Refining a minibinder against a bacterial lipocalin

The target is a lipocalin family protein from Acidobacteriaceae, possibly one domain of it. The site spans several strands and their adjoining loops, and the binder is a helical protein of 69 residues. All structures and binding outcomes here are computed rather than measured.

Target sequence: MLKQMRETIGIGFMCLSLLALPSAIQSQTVTPVPKLDLYKFTGTWYEIARYPNKRQKHCTSDATILIAKGDKTDHIQIVSSCETKTPYADVKNGTGKAQDKSGDGKLKVSYMWPFTSKYWVLGYGENYSWLLIGSPNHKNLWILSKTPSLKPELLSEIQARATAEGFSLAKLVITRQTAR

Starting binder: SAKEEADRKFNRQQRRLAEIRVLSKGKAPAEMEALYAEYDAVKGDAKKGQAFFDKHFDRLEEFLAELEQ

A model of the two together, with the target as the first chain:
Amino acid sequence: MLKQMRETIGIGFMCLSLLALPSAIQSQTVTPVPKLDLYKFTGTWYEIARYPNKRQKHCTSDATILIAKGDKTDHIQIVSSCETKTPYADVKNGTGKAQDKSGDGKLKVSYMWPFTSKYWVLGYGENYSWLLIGSPNHKNLWILSKTPSLKPELLSEIQARATAEGFSLAKLVITRQTAR
Amino acid sequence: SAKEEADRKFNRQQRRLAEIRVLSKGKAPAEMEALYAEYDAVKGDAKKGQAFFDKHFDRLEEFLAELEQ
């Protein structure tokens, strides 16, 4: 097989590999959704997958996030929770706000003042059944869902959307969700 | 095991309380604010935290149901 493919690839590689190979992972501008409905954005979300990150380094399973309205227009309150190796859940409170008045998917989130991070909503499913959230520097990525799991086909579609925005899937960790 | 189930229950209760506190911010009755303070005083101790929920979690769930109406 490899020997036969190498001989075929000698000609076909020049035709197919040079023309059909997309660029590998490259840094690209991250595109937030043009409109974020804060009513549909609020609620409890199950984490389906994430990039490893400092805030969640102790999480072993069952990561969830509550998003609730904040005290001001375009502000949100956040409760991030997960199971750990200890009898204590890792529960962190955060706040967020729209990055500007456009109504788009750009948010700034803080779990400890004065530090903020850019969290941009890159996509969502019908009736906000799932969310894709990433940072513009490609260092953070989350897939969230109203349900604790997604059908493999849907998960693959969301991952392809992340790849189109320049996010590598190699770092993506699938979050274990157990019965609640 | 029974220990693993108890730990999972305790973790779920901790998450629930944190959610209730956020959903009720600025509008929690004095009774609930007192429960929040009581938990804060013991949350660093797993046995005391579990005892707190054994005593109060039903009331916290009742309040959550009221908030969701």

The binder's first helix runs from the target's loop at E83, P87 and Y88 across a strand surface that includes S81, V79 and L66. Binder residues 44 to 46, leading into the third helix, also meet Y88. Each trial makes replacements in the running best and is compared with it.

Trial 1 makes R8H and R15K. The binder's R8 only grazes target E83 and T178, while R15 rests on S81. The variant shows much better predicted binding and becomes the running best. H8 hydrogen bonds to E83 and lies against R180, K15 hydrogen bonds to T64, and binder R12 and Q14 gain bonds to the target's backbone. The smaller side chains may let the helix settle closer, though neither can take sole credit.

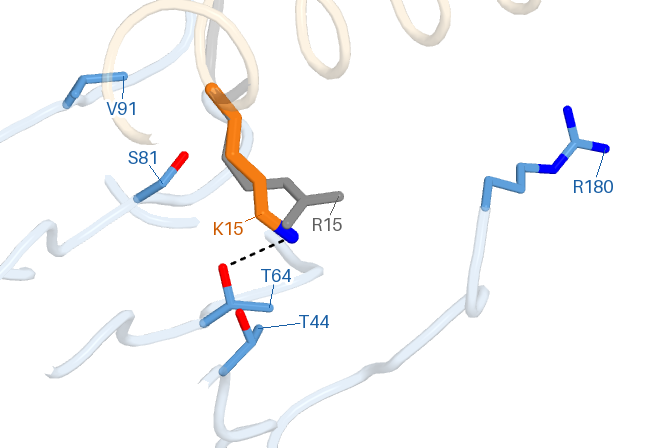
R15K near target T64 and S81, with the old side chain gray, the new one orange and target residues blue. Throughout, dashed lines are the polar contacts of just the one model drawn; the description keeps to bonds found in a majority of the models.

Trial 2 makes H8K and K15R, replacing the binder's contacts with E83 and T64. With both, the complex is expected to be far less stable. K8 merely brushes T178, R15 misses T64, and binder R12 lets go of R180. This nearly reverses the previous trial, and suggests that positive charge alone does not secure E83.

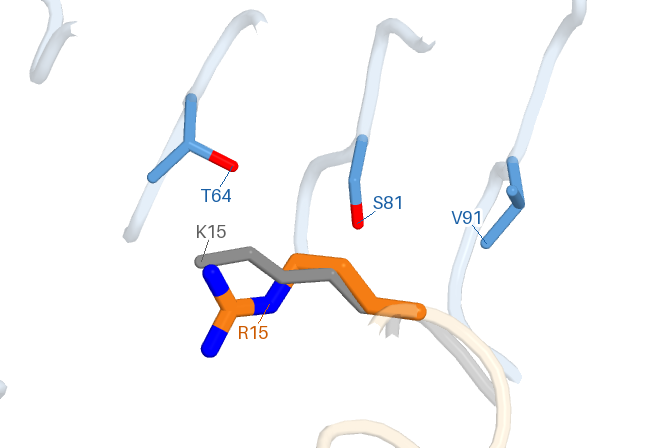
K15R with target T64, S81 and V91.

Trial 3 makes A18V, where the binder's alanine sits just at the edge of target V79 and V91. Swapping in valine is predicted to leave a much weaker binder. V18 does pack against both valines, but binder H8 loses E83 and F10 loses P87. Extra bulk here may shift the helix and spoil contacts further along.

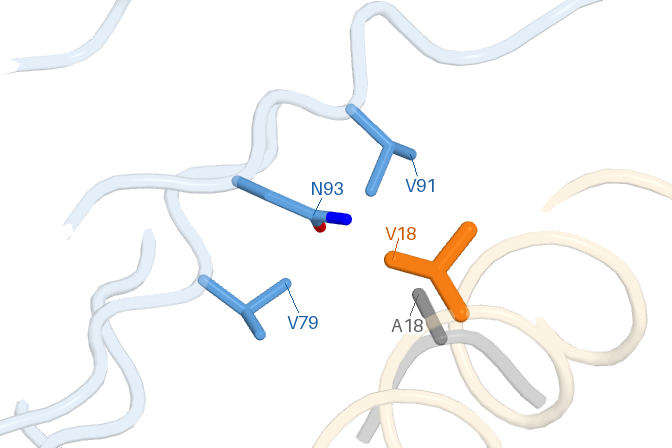
A18V with target V79, V91 and N93.

Trial 4 makes F10L and E19M. The binder's F10 lies against target P87 and Y88, and E19 against L66 and V79. The variant shows sharply reduced binding in the model. It has no reliable placement on the target, so there are no new contacts to read, and either replacement could be responsible.

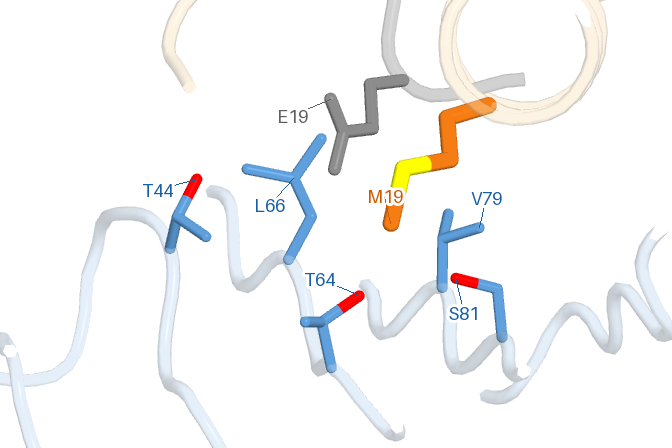
E19M with target T64, L66 and V79.

Trial 5 makes L23V and A46L. Binder L23 touches target L66, while A46 rests on Y88 and bonds to it through its backbone. Assuming both replacements, the modelled complex is far less stable. L46 keeps that bond and adds P87, but V23 loses L66 and binder G44 loses its bond to Y88. Valine may be too short, or leucine may crowd the loop.

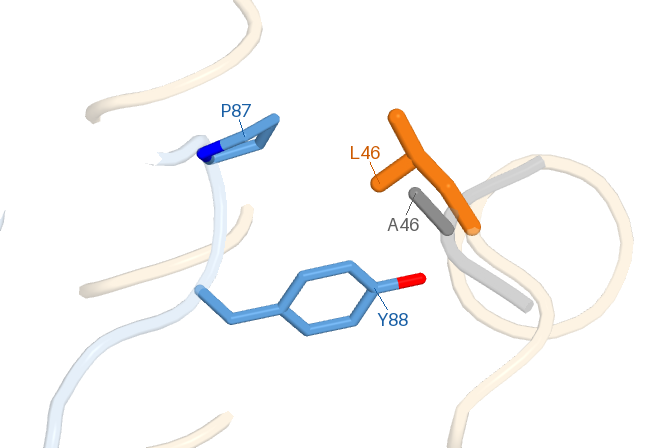
A46L with target P87 and Y88.

Trial 6 makes H8A and D45V. The binder's H8 engages target E83 and R180, whereas D45 hardly reaches Y88. The pair is predicted to weaken binding greatly. Neither new residue holds a lasting contact, and binder F10 and R12 lose P87 and R180 respectively. Alanine cannot replace histidine's side-chain hydrogen bond, a plausible cause, though D45V may contribute.

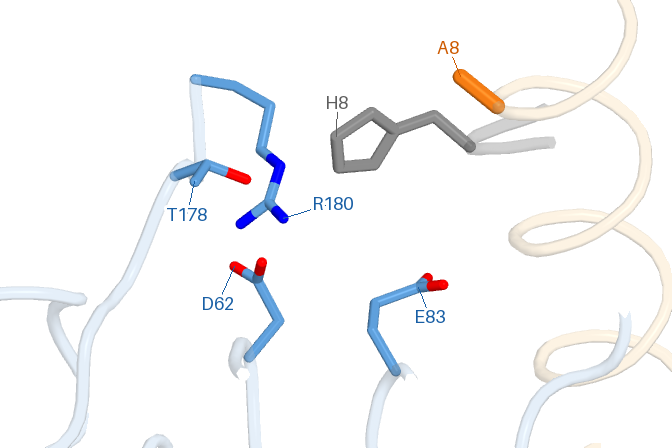
H8A with target E83, T178 and R180.

Trial 7 makes E19I alone, at the binder glutamate lying on target L66 and V79. The variant shows far poorer predicted binding, with no dependable bound position. Isoleucine looks suited to such greasy neighbors, so the contacts do not explain this. Possibly glutamate's flexible stem supplies the packing while its charged tip stays in water.

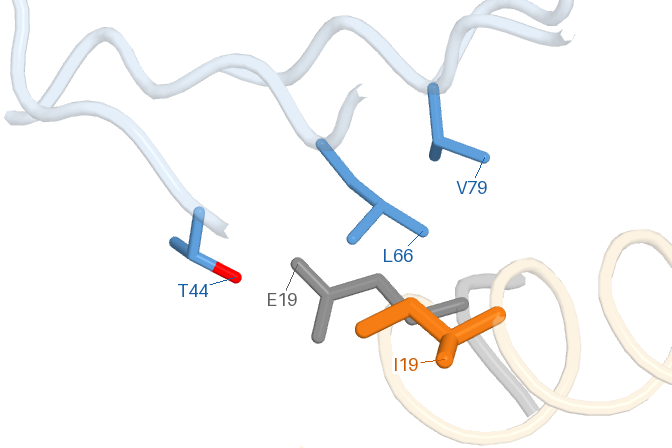
E19I with target T44, L66 and V79.

Trial 8 makes M32I and A41K in the binder's second helix, where neither residue has a steady target contact. With these replacements the complex is expected to be more stable, and the variant becomes the running best. I32 and K41 also stay clear of the target. The contacts offer no explanation, although an effect on the binder's own fold is possible.

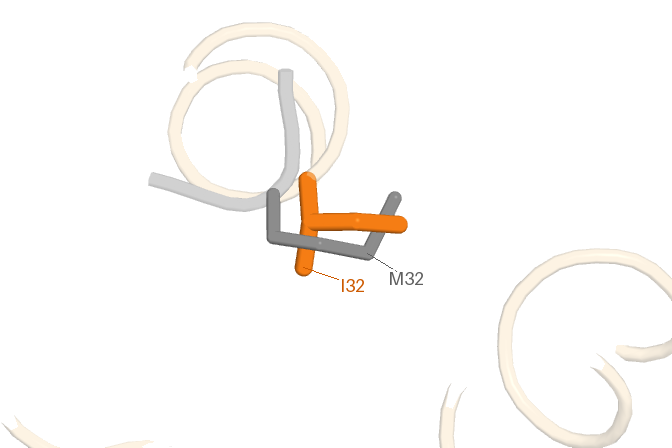
M32I, with no target residue close enough to draw.

Trial 9 makes F10I and E19A, removing the binder's ring from target P87 and Y88 and its glutamate from L66 and V79. Swapping these in gives a much weaker predicted binder that cannot be placed with confidence. Since replacing E19 alone has already proved costly in the model, this says little about F10 itself.

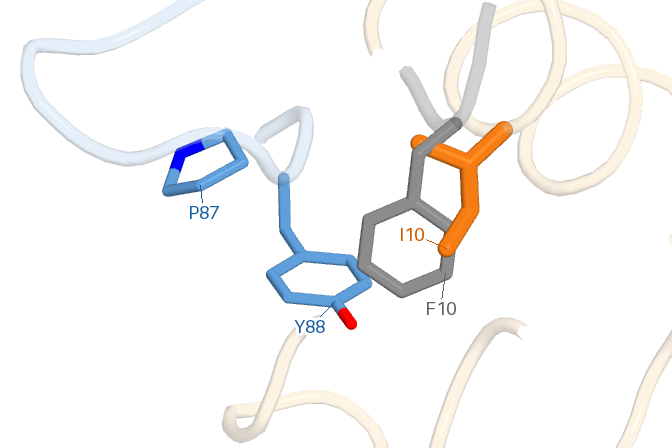
F10I with target P87 and Y88.

Trial 10 makes F10L and K43Y. Binder F10 sits on target P87 and Y88, and the loop residue K43 only skims Y88. The variant shows greatly reduced computed binding, again without a trustworthy placement. E19 is intact this time, which strengthens the suspicion that proline and tyrosine prefer a flat aromatic partner. K43Y remains an alternative cause.

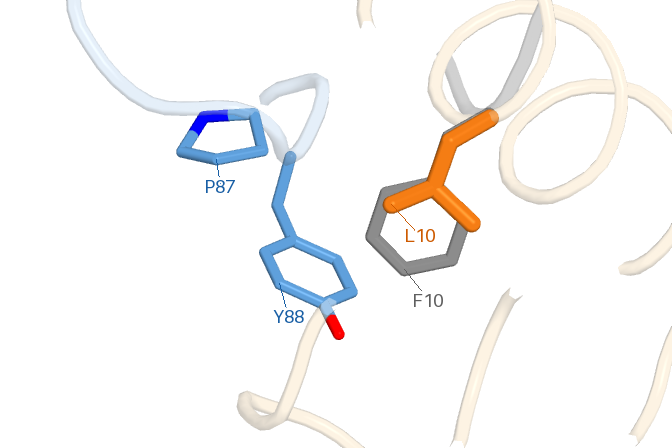
F10L with target P87 and Y88.

Trial 11 makes G44L and D45M in the binder's loop, where G44 bonds to target Y88 through its backbone and D45 is in faint contact with it. The resulting complex is predicted to be much less stable. Those contacts persist, but binder Q14 loses A89 and H8 no longer packs against E83. Glycine may permit a turn that leucine strains, though the pair cannot be separated.

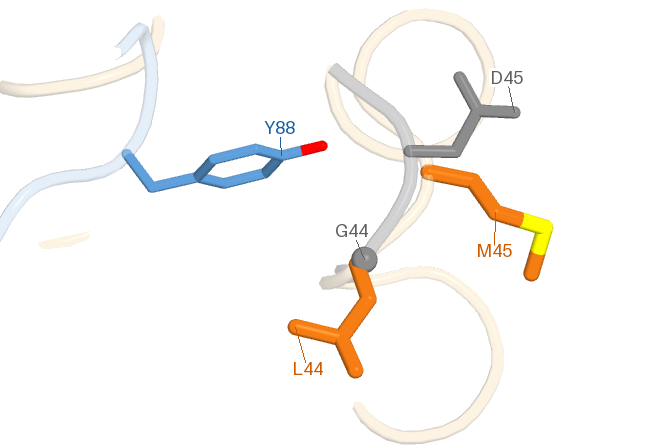
G44L and D45M with target Y88.

Trial 12 makes K15G and L23K. Binder K15 engages target T64 and S81, and L23 covers L66. Swapping in both is expected to leave a far weaker binder. It docks differently, with G15 barely reaching R161 and K23 finding no steady partner. Losing a polar anchor and a hydrophobic contact together probably unseats the helix, and glycine is also a poor helix former.

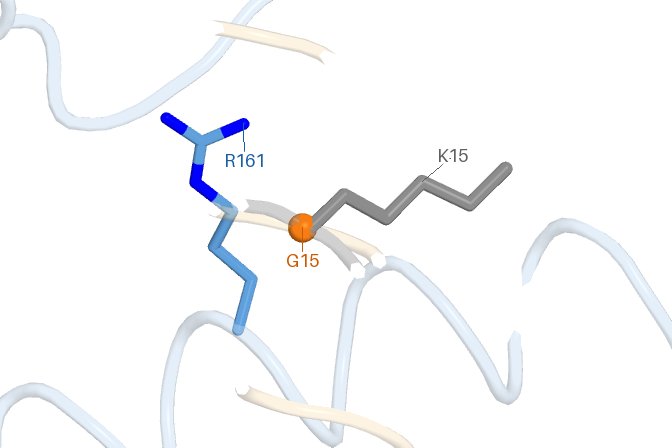
K15G near target R161, with the old binder laid onto the variant's pose.

Trial 13 makes N11Q, where the binder's asparagine rests against target E83 and A89. The variant shows greatly improved predicted binding and becomes the running best. Q11 hydrogen bonds to the backbone of T84, T86 and A89 and extends its packing to P87 and Y88. Binder K15 also gains bonds to S81 and the backbone of D62. One extra methylene apparently carries the amide far enough to reach the loop's backbone.

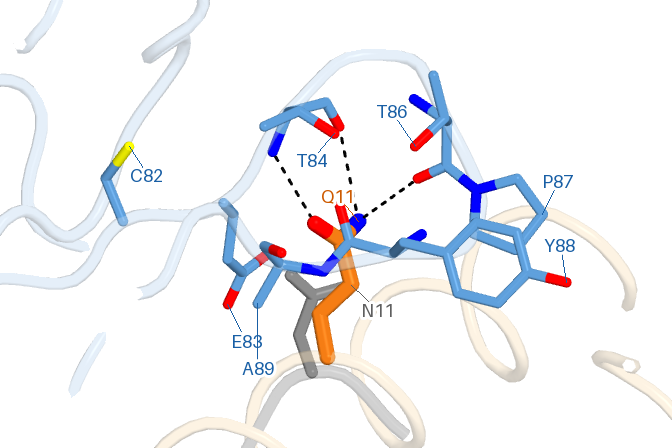
N11Q with target E83, T84, T86, P87, Y88 and A89.

Trial 14 makes L23E and A46I. Binder L23 lies on target L66, and A46 touches P87 with its backbone bonded to Y88. Assuming both replacements, the computed complex is far less stable, and its arrangement is uncertain. A charge beside L66 or a branched side chain against the loop could each be responsible.

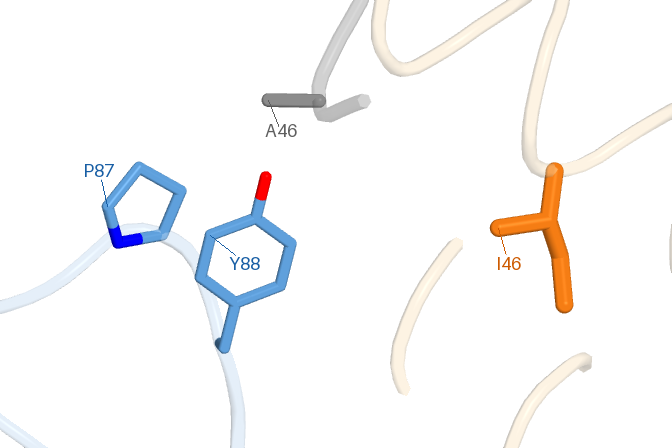
A46I near target P87 and Y88, with the variant laid onto the earlier design's pose.

Trial 15 makes K15R alone. The binder's lysine now bonds to target T64, S81 and the backbone of D62. Swapping in arginine leaves predicted binding about the same, and K15 stays. R15 keeps those partners and adds a salt bridge to E83, but binder Q11 loses its bond to A89, A18 loses V91 and V22 loses L66. Gains and losses may cancel. This hints that position 8 matters more in the first two trials, although the surrounding design has since changed.

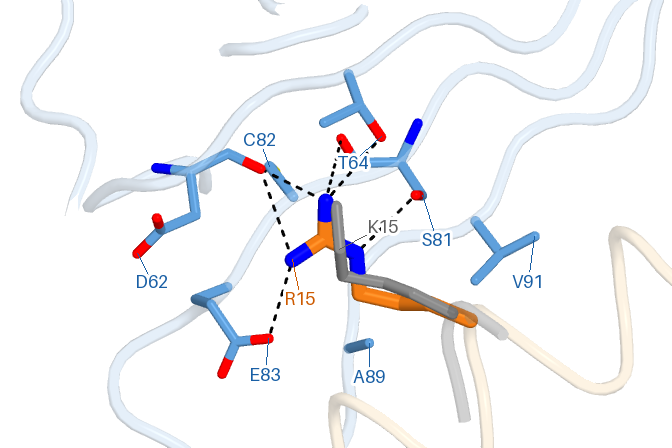
K15R with target D62, T64, S81 and E83.

Trial 16 makes A18Y and V22W. Binder A18 touches target V91, and V22 nestles among L66, Q77 and V79. The variant shows much lower modelled binding. Y18 stays on V91, while W22 keeps V79 but trades L66 and Q77 for N93, and binder D7 and Q14 lose contacts with P87. As with A18V, added bulk over the strands seems to disturb the helix elsewhere.

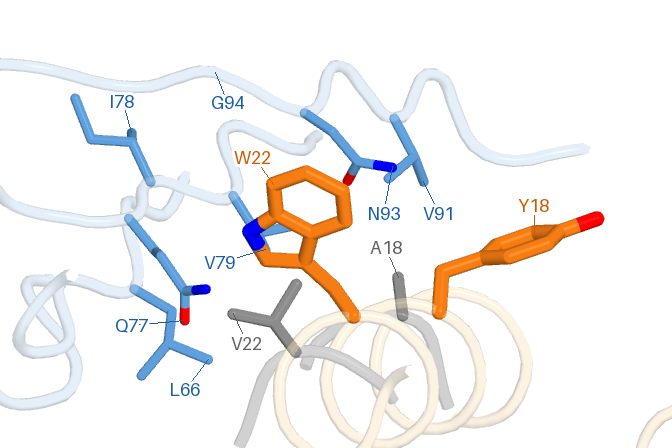
V22W and A18Y with target L66, Q77, V79, V91 and N93.

Trial 17 makes Q11L and A46E. Binder Q11 bonds to the target loop's backbone, and A46 meets P87 and Y88. With both, the complex is expected to be less stable. L11 packs against the same residues but cannot form the amide's hydrogen bonds, while E46 keeps alanine's contacts. The missing bonds are the likelier cause, though the added charge may count too.

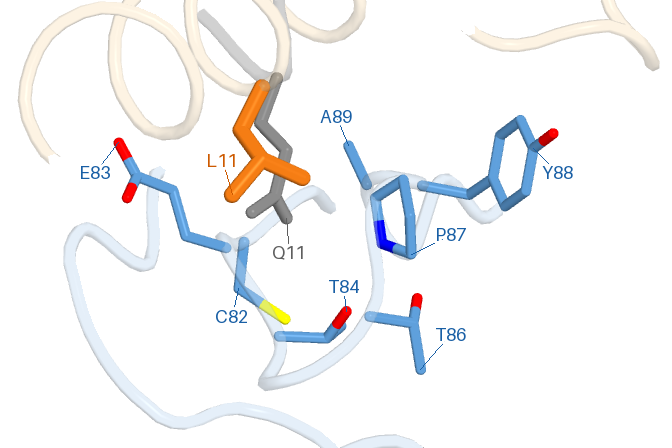
Q11L with target T84, T86, P87, Y88 and A89.

The overall best is the design from trial 13, carrying R8H, N11Q, R15K, M32I and A41K. It is predicted to bind far better than the start, with a confidently modelled interface.

Final binder: SAKEEADHKFQRQQKRLAEIRVLSKGKAPAEIEALYAEYDKVKGDAKKGQAFFDKHFDRLEEFLAELEQ

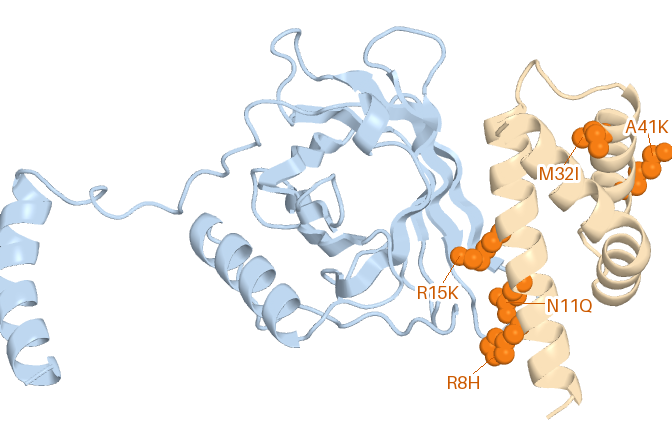
The final complex, with the target pale blue, the binder pale orange and side chains that differ from the start as orange spheres.

The predictions favor a binder that meets the target's E83 to A89 stretch with well-placed polar groups. Glutamine at binder position 11 has the clearest support, reaching the backbone of T84, T86 and A89. Histidine at 8 bonds to E83, and lysine or arginine at 15 serves D62, T64 and S81. Around the target's P87 and Y88, the favored arrangement is an aromatic F10 with small G44 and A46 offering backbone bonds, though the evidence for these comes only from paired replacements.

Over the target's L66, V79 and V91, the predictions favor keeping alanine at binder position 18, glutamate at 19, valine at 22 and leucine at 23. Avoid enlarging 18 or making 19 hydrophobic, and be wary of bulk at 22 or charge at 23. On this surface, a larger or greasier side chain can gain a local contact while costing others along the helix.